Side-chain substitutions in a minibinder against a Sigma 54 modulation protein

The binder covered an exposed face of β-sheet, with adjoining loops and the edge of a helix, on the Sigma 54 modulation/S30EA-like ribosomal protein from Roseobacteraceae. This surface mixed charged and polar side chains with a few hydrophobic ones.

Target sequence: MHVEISTDNTINGSADLSAALTATIRHGLAHFEAHVTRVEAHLQDWNAGKSGPEDIECTLEVRLRGQRPVVTRAASETVEKATKEAAGKMKALLETTLGKLAEHR

Starting binder, 82 residues: QSALDELARSDPDLYRFRYLRDGRPVEFTERARSPRERRDALAALKRRVKREAGPGTPAIIDAKTPSFFLSPSSGELYRIAN

Co-folded model of the target and the binder:
């Protein structure tokens, strides 16, 4: 699957950070790799770089083979935690969505 | 003050738009009571975000429920799953 990480200009996006977030997403969605073609992760810091509870949001846009994209979102104190939580929500969504398709076959 | 909070709680036609402009939150509320008004509000949002923050800027649209994501890569609106 192709993973793209996008951060706003208040989040210090480095190659190391992008690699870590990519690994988190690949790990969380590994079971669905055959169905997932592309993941876009958008990180937004709603507190303008100031610390605060649940100020960082990760929005995952996941493109599936032969289906419309699905989107999850989670908020946390850090980029890493928000991404892990959004990937967990995506995993649960895909288990339900793709499990239902398997049942109809 | 509390009027905006009341509207956000009580009216499914009320939409809160959020995006980051130079790392700072921009938030405003629109009322759209018909499919045409929703399309017009979305088109206006897309133009505003592109003008103020650039074409690669993601935006969130919050209704009472659900919330929506305006994808910068596709330009399309997607419902955010819980």
């Amino acid at each position: 699957m192709h993973v793209e990480i996008s951060t706003d200009n208040t989040i210090n996006g480095s190659a190391d950070l992008s690699a870590a977030l990519t690994a988190t997403i690949r790990h969380g969605l590994a079971h669905f790799e055959a169905h997932v073609t592309r993941v876009e992760a958008h990180l937004q810091d709603w507190n303008a770089g100031k610390s605060g509870p649940e100020d960082i949001e990760c929005t995952l846009e996941v493109r599936l083979r032969g289906q419309r994209p699905v989107v999850t979102r989670a908020a946390s104190e850090t980029v890493e935690k928000a991404t892990k939580e959004a990937a967990g929500k995506m995993k649960a969504l895909l288990e339900t969505t793709l499990g239902k398709l398997a049942e109809h076959r | 003050q509390s009027a905006l909070d009341e509207l956000a709680r009580s009216d499914p036609d009320l939409y809160r738009f959020r995006y980051l402009r130079d790392g700072r939150p921009v938030e405003f509320t629109e009322r759209a009571r018909s499919p045409r008004e929703r399309r017009d509000a979305l088109a206006a949002l897309k133009r505003r975000v592109k003008r103020e923050a650039g074409p690669g800027t993601p935006a969130i649209i919050d209704a009472k429920t659900p919330s929506f994501f305006l994808s910068p890569s596709s330009g399309e609106l997607y419902r955010i799953a819980n």

All structures were predicted, and the binding outcomes came from computed assessments of their interfaces, not from measurement. Each trial modified the incumbent, the best design up to that point, and was compared with it.

Trial 1. L20Y was predicted to diminish binding. In the binder's first strand, L20 had rested against target D8, Q44, D45 and W46. The tyrosine variant could not be placed reliably, so its contacts were unknown, although its polar hydroxyl may have been hard to accommodate. The starting design was retained.

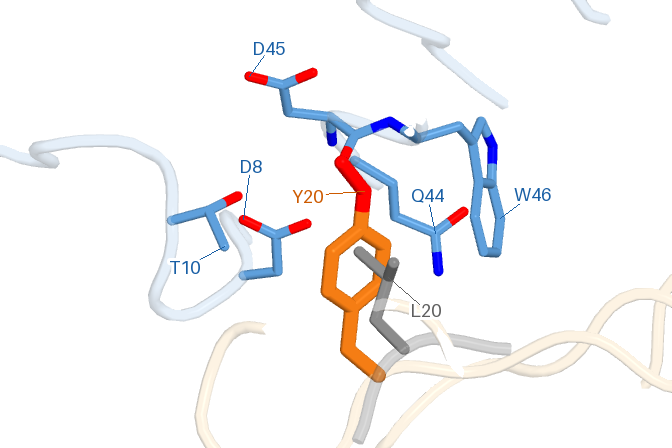
L20Y beside target D8, Q44, D45 and W46, with the old side chain gray, the new one orange and target residues blue. Each close-up shows one of several predicted models, with close polar atoms joined by dashes; the description keeps to bonds found in a majority of the models.

Trial 2. L20F was expected to be a stronger binder and became the incumbent. Phenylalanine kept leucine's contacts with target D8, Q44 and W46, while its contact with D45 and that of binder I60 with target R73 lapsed. A broad nonpolar ring may have fitted well beside the tryptophan, but the contacts alone did not explain the gain.

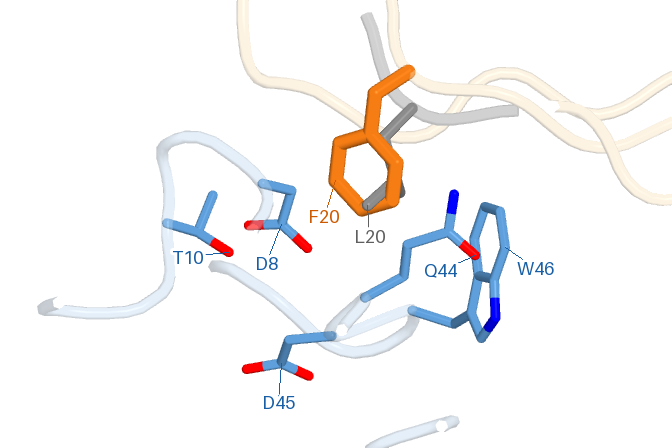
L20F with target D8, T10, Q44, D45 and W46.

Trial 3. K50E/F69L underperformed in silico and was discarded. Binder K50, in the second helix, had no stable target contact, whereas F69, in the fourth strand, lay on target H42, T59 and V71. No dependable complex emerged, and the effect of the charge reversal could not be separated from that of removing the ring.

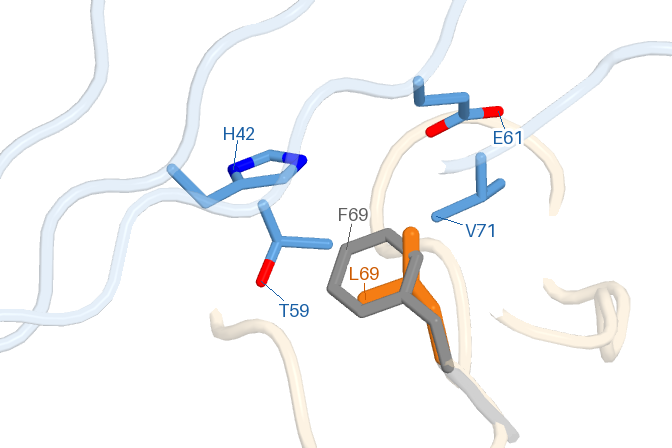
F69L with target H42, T59, E61 and V71.

Trial 4. E30V/P35E was expected to be a weaker binder and was not kept. Neither position, in the binder's second strand and second helix respectively, engaged the target consistently before or after. The contacts therefore offered no explanation.

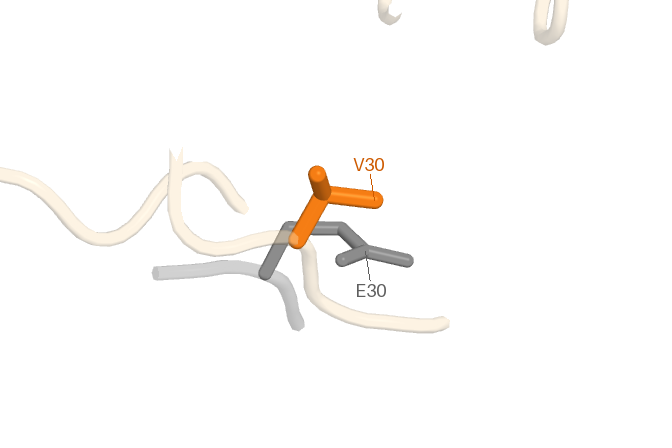
E30V, with no target residue near enough to be drawn.

Trial 5. R18Y/F69L was predicted to diminish binding sharply, leaving the incumbent in place. R18, in the binder's first strand, had lain against target W46 and formed a salt bridge with E57, despite the like charge of target R73 nearby. Tyrosine could not supply that bridge, a plausible cost. However, the ring at binder position 69 was also removed and the pose was uncertain, so neither substitution could be singled out.

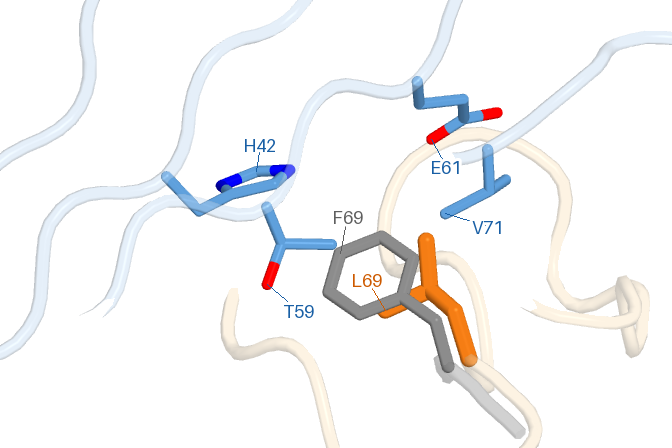
F69L and the neighbouring target residues H42, T59, E61 and V71.

Trial 6. I60L/P72Y underperformed heavily in silico and was dropped. I60, in the binder's third strand, had only grazed target Q44, W46, E57, T59 and R73, while the loop residue P72 sat against target H42. The variant gave no trustworthy pose. Replacing a compact, rigid proline with tyrosine may have disturbed the loop, though the altered branching at position 60 could also have contributed.

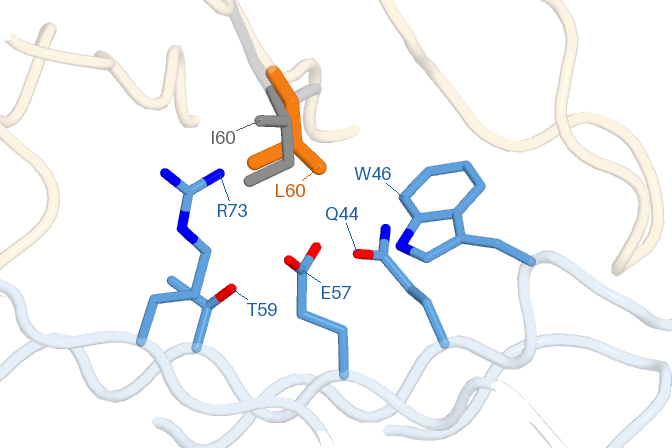
I60L, laid onto the earlier design's pose, with target Q44, W46, E57, T59 and R73.

Trial 7. S73Q/A81G was expected to be a far weaker binder and was rejected. Both positions lay in binder loops. S73 had hydrogen-bonded to target E40 and R63, and A81 had made a backbone hydrogen bond with target V71 while touching L93. With no reliable pose, it could only be inferred that glutamine's greater length, glycine's flexibility or both had unsettled these contacts.

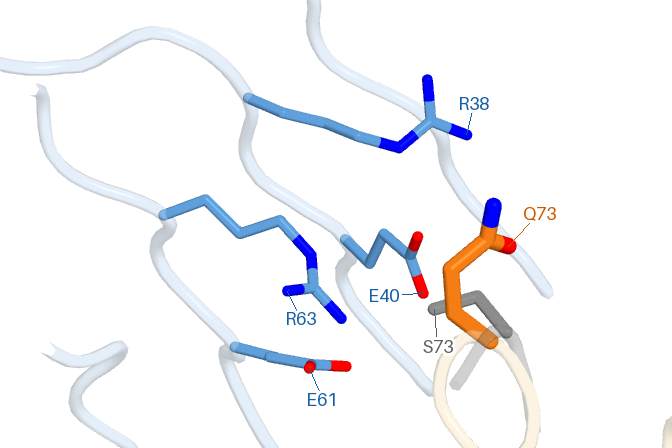
S73Q with target R38, E40, E61 and R63.

Trial 8. D62E was predicted to diminish binding greatly, and the incumbent stood. D62, in the binder's third strand, had formed a salt bridge with target R73. Glutamate preserved the charge and added only one methylene group, yet the complex could no longer be modelled with confidence. The extra reach may have been awkward in this particular background.

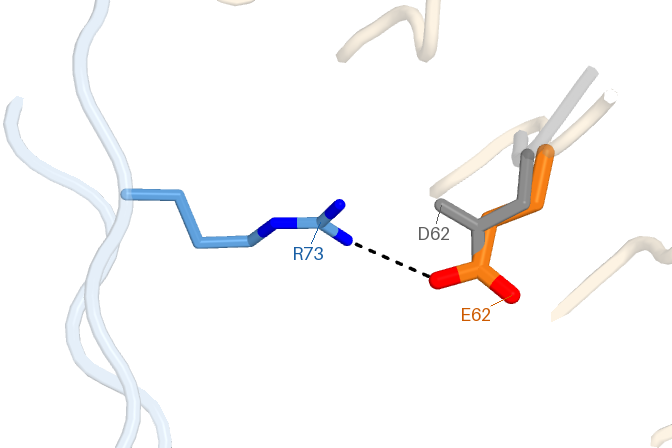
D62E with target R73.

Trial 9. P66L outperformed the incumbent in silico and replaced it. This position in the binder's fourth strand made no lasting target contact with either side chain, but nearby F69 gained one with target E61. Proline lacks a backbone amide hydrogen and generally suits strands poorly, so leucine may have helped indirectly by regularising the strand.

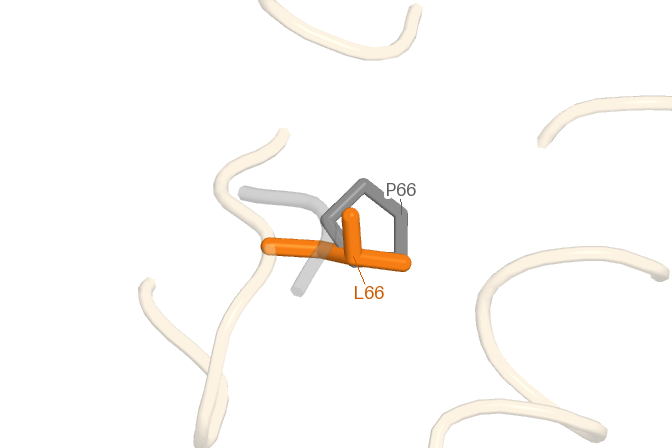
P66L, with no target residue within drawing range.

Trial 10. R38K/D62E was predicted to boost binding and was carried forward. Binder position 38, in the second helix, had no persistent target contact as arginine or lysine. E62 maintained the salt bridge to target R73, while binder F69 lost its contact with target E61. The contacts did not account for the contrast with trial 8, but glutamate was evidently acceptable in the model once L66 and K38 were present.

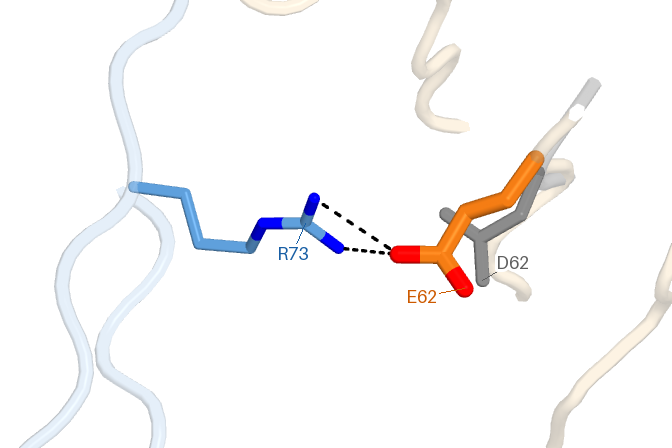
D62E alongside target R73.

Trial 11. F20L/R39E left predicted binding essentially unchanged and was not adopted. Leucine touched target D8, Q44 and W46 but not D45, which F20 reached in the incumbent's model, and binder P58 gained a contact with target Q44. Binder position 39, in the second helix, had no regular partner on the target in either form. Leucine thus appeared serviceable here, although R39E could have masked a cost.

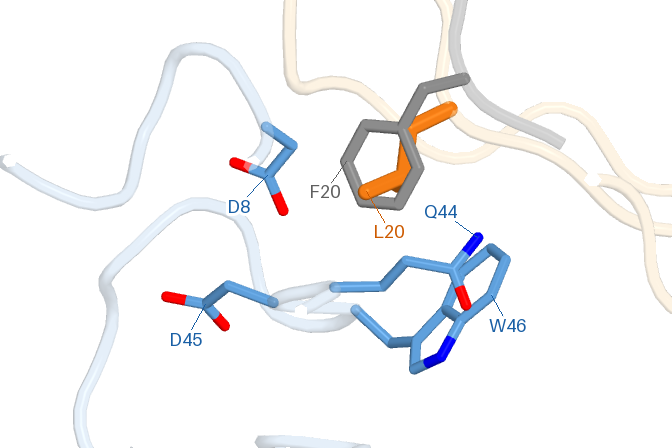
F20L with target D8, Q44, D45 and W46.

Trial 12. P12A/F69L was expected to be a stronger binder and became the incumbent. Binder position 12, in a loop, formed no consistent target contact before or after. L69 retained phenylalanine's contacts with target H42, T59 and V71 and added E61. Elsewhere, binder P58 gained target H42 and binder A81 lost target L93. An aromatic ring was apparently dispensable at position 69, but since F69L had also featured in two weaker pairs and was never tested alone, it could not be credited with the gain.

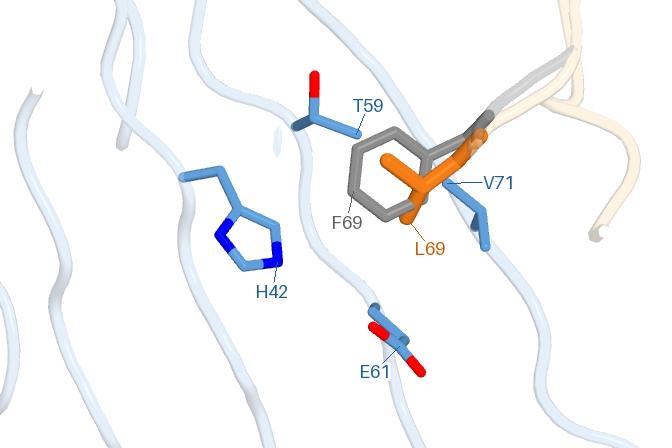
F69L among target H42, T59, E61 and V71.

Trial 13. P25L underperformed in silico and was set aside. Both proline and leucine, in the binder's second strand, lay against target W46, so no lost contact explained the result. Proline rings often stack favourably on tryptophan, and the more flexible leucine may have matched that flat surface less well.

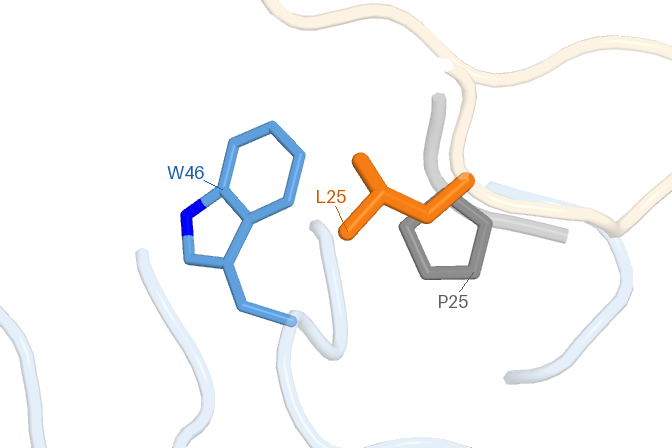
P25L with target W46.

Trial 14. A81G was predicted to diminish binding, so alanine was retained. The backbone hydrogen bond from this binder loop to target V71 survived. Glycine's greater conformational freedom may have made that bond costlier to form, which would also be consistent with trial 7.

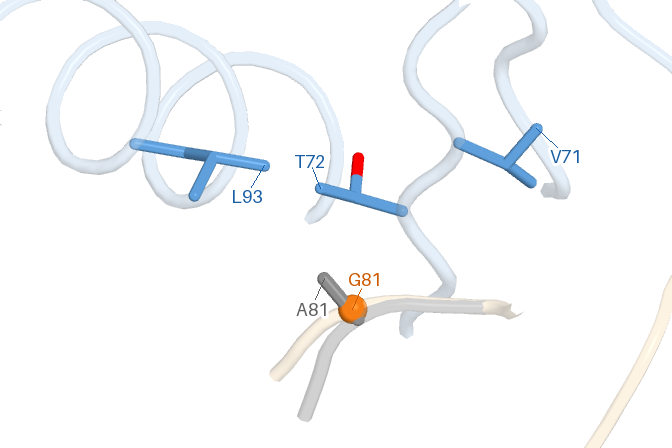
A81G with target V71, T72 and L93.

Trial 15. S73W was expected to be a weaker binder and was not taken further. Serine's hydrogen bonds to target E40 and R63 gave way to packing of tryptophan against target R38 and E40. The added bulk apparently did not compensate for the lost polar interactions in this charged patch.

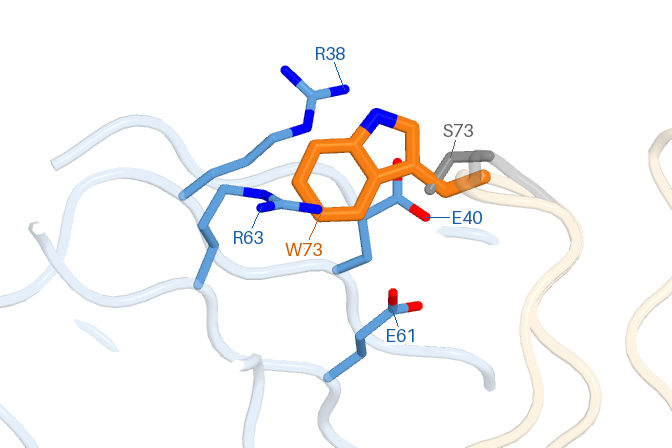
S73W with target R38, E40, E61 and R63.

Trial 16. L69M/I80M underperformed by a wide margin in silico and was discarded. M69 kept target T59, E61 and V71 but lost H42, and M80, in the binder's terminal loop, kept target V71 and R73 but lost T72. Binder P58 picked up target Q44. Flexible, unbranched methionines may have covered the sheet less snugly than leucine and isoleucine, though their separate effects were unresolved.

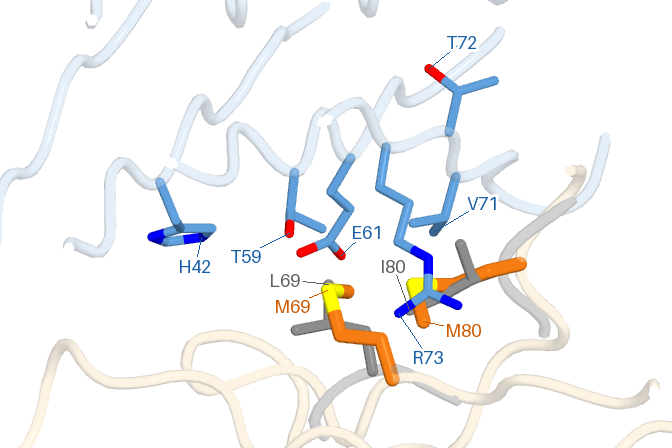
L69M/I80M with target H42, T59, E61, V71, T72 and R73.

Trial 17. E62F was predicted to diminish binding and was rejected. Phenylalanine lay against target R73, but the salt bridge was gone, as was the hydrogen bond from binder S67 to the same arginine. An aromatic contact seemed a poor replacement for these two polar interactions.

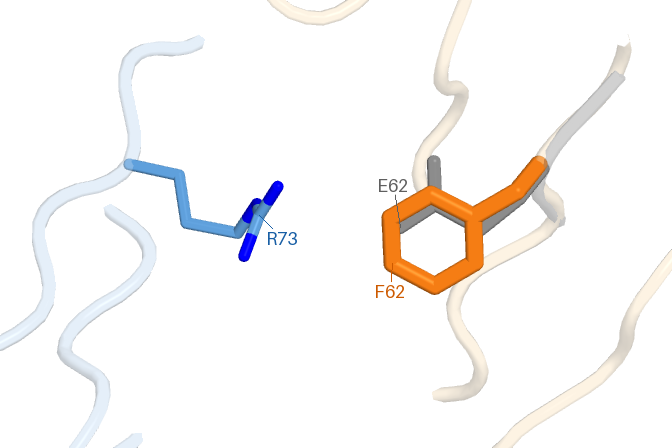
E62F with target R73.

The best design overall came from trial 12 and carried P12A/L20F/R38K/D62E/P66L/F69L. Its interface was modelled with confidence, and it was expected to be a far stronger binder than the starting design.

Final binder: QSALDELARSDADLYRFRYFRDGRPVEFTERARSPREKRDALAALKRRVKREAGPGTPAIIEAKTLSFLLSPSSGELYRIAN

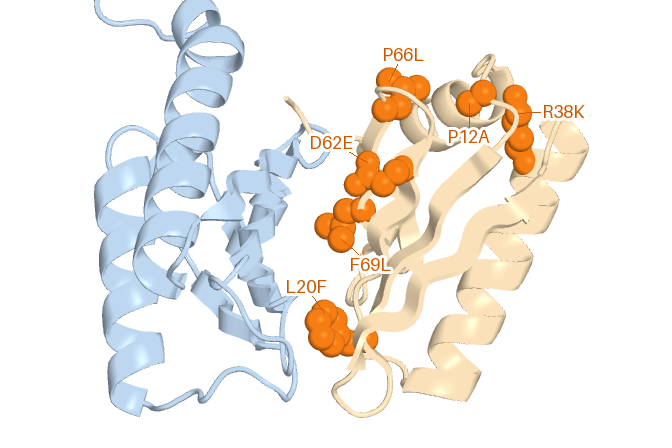
The final complex, with the target pale blue, the binder pale orange and side chains differing from the start shown as orange spheres.

Taken together, the predictions favoured nonpolar cover for two patches of the target. Around target W46, they favoured phenylalanine at binder position 20, with leucine a possible alternative, and proline at 25. Across target H42, T59, E61, V71 and T72, the best design placed L69 and I80, flanked by P58, P72 and Y78. Target R73 was best met by an acidic residue at binder position 62, with the preferred length depending on background, and by a hydrogen bond from binder S67. The predictions also favoured a small serine at binder position 73 for target E40 and R63, and alanine at 81, whose backbone bonded to target V71. Binder R18, S71 and S2 supplied polar links to target E57, E61 and R68 respectively, although none was tested alone. Outside the direct contacts, leucine was preferred to proline at binder position 66.

The predictions disfavoured tyrosine at binder position 20, leucine at 25, phenylalanine at 62, tryptophan at 73, glycine at 81 and paired methionines at 69 and 80. Because D62E and F69L each appeared in both weaker and stronger predicted binders, these preferences were best read in the context of the surrounding sequence.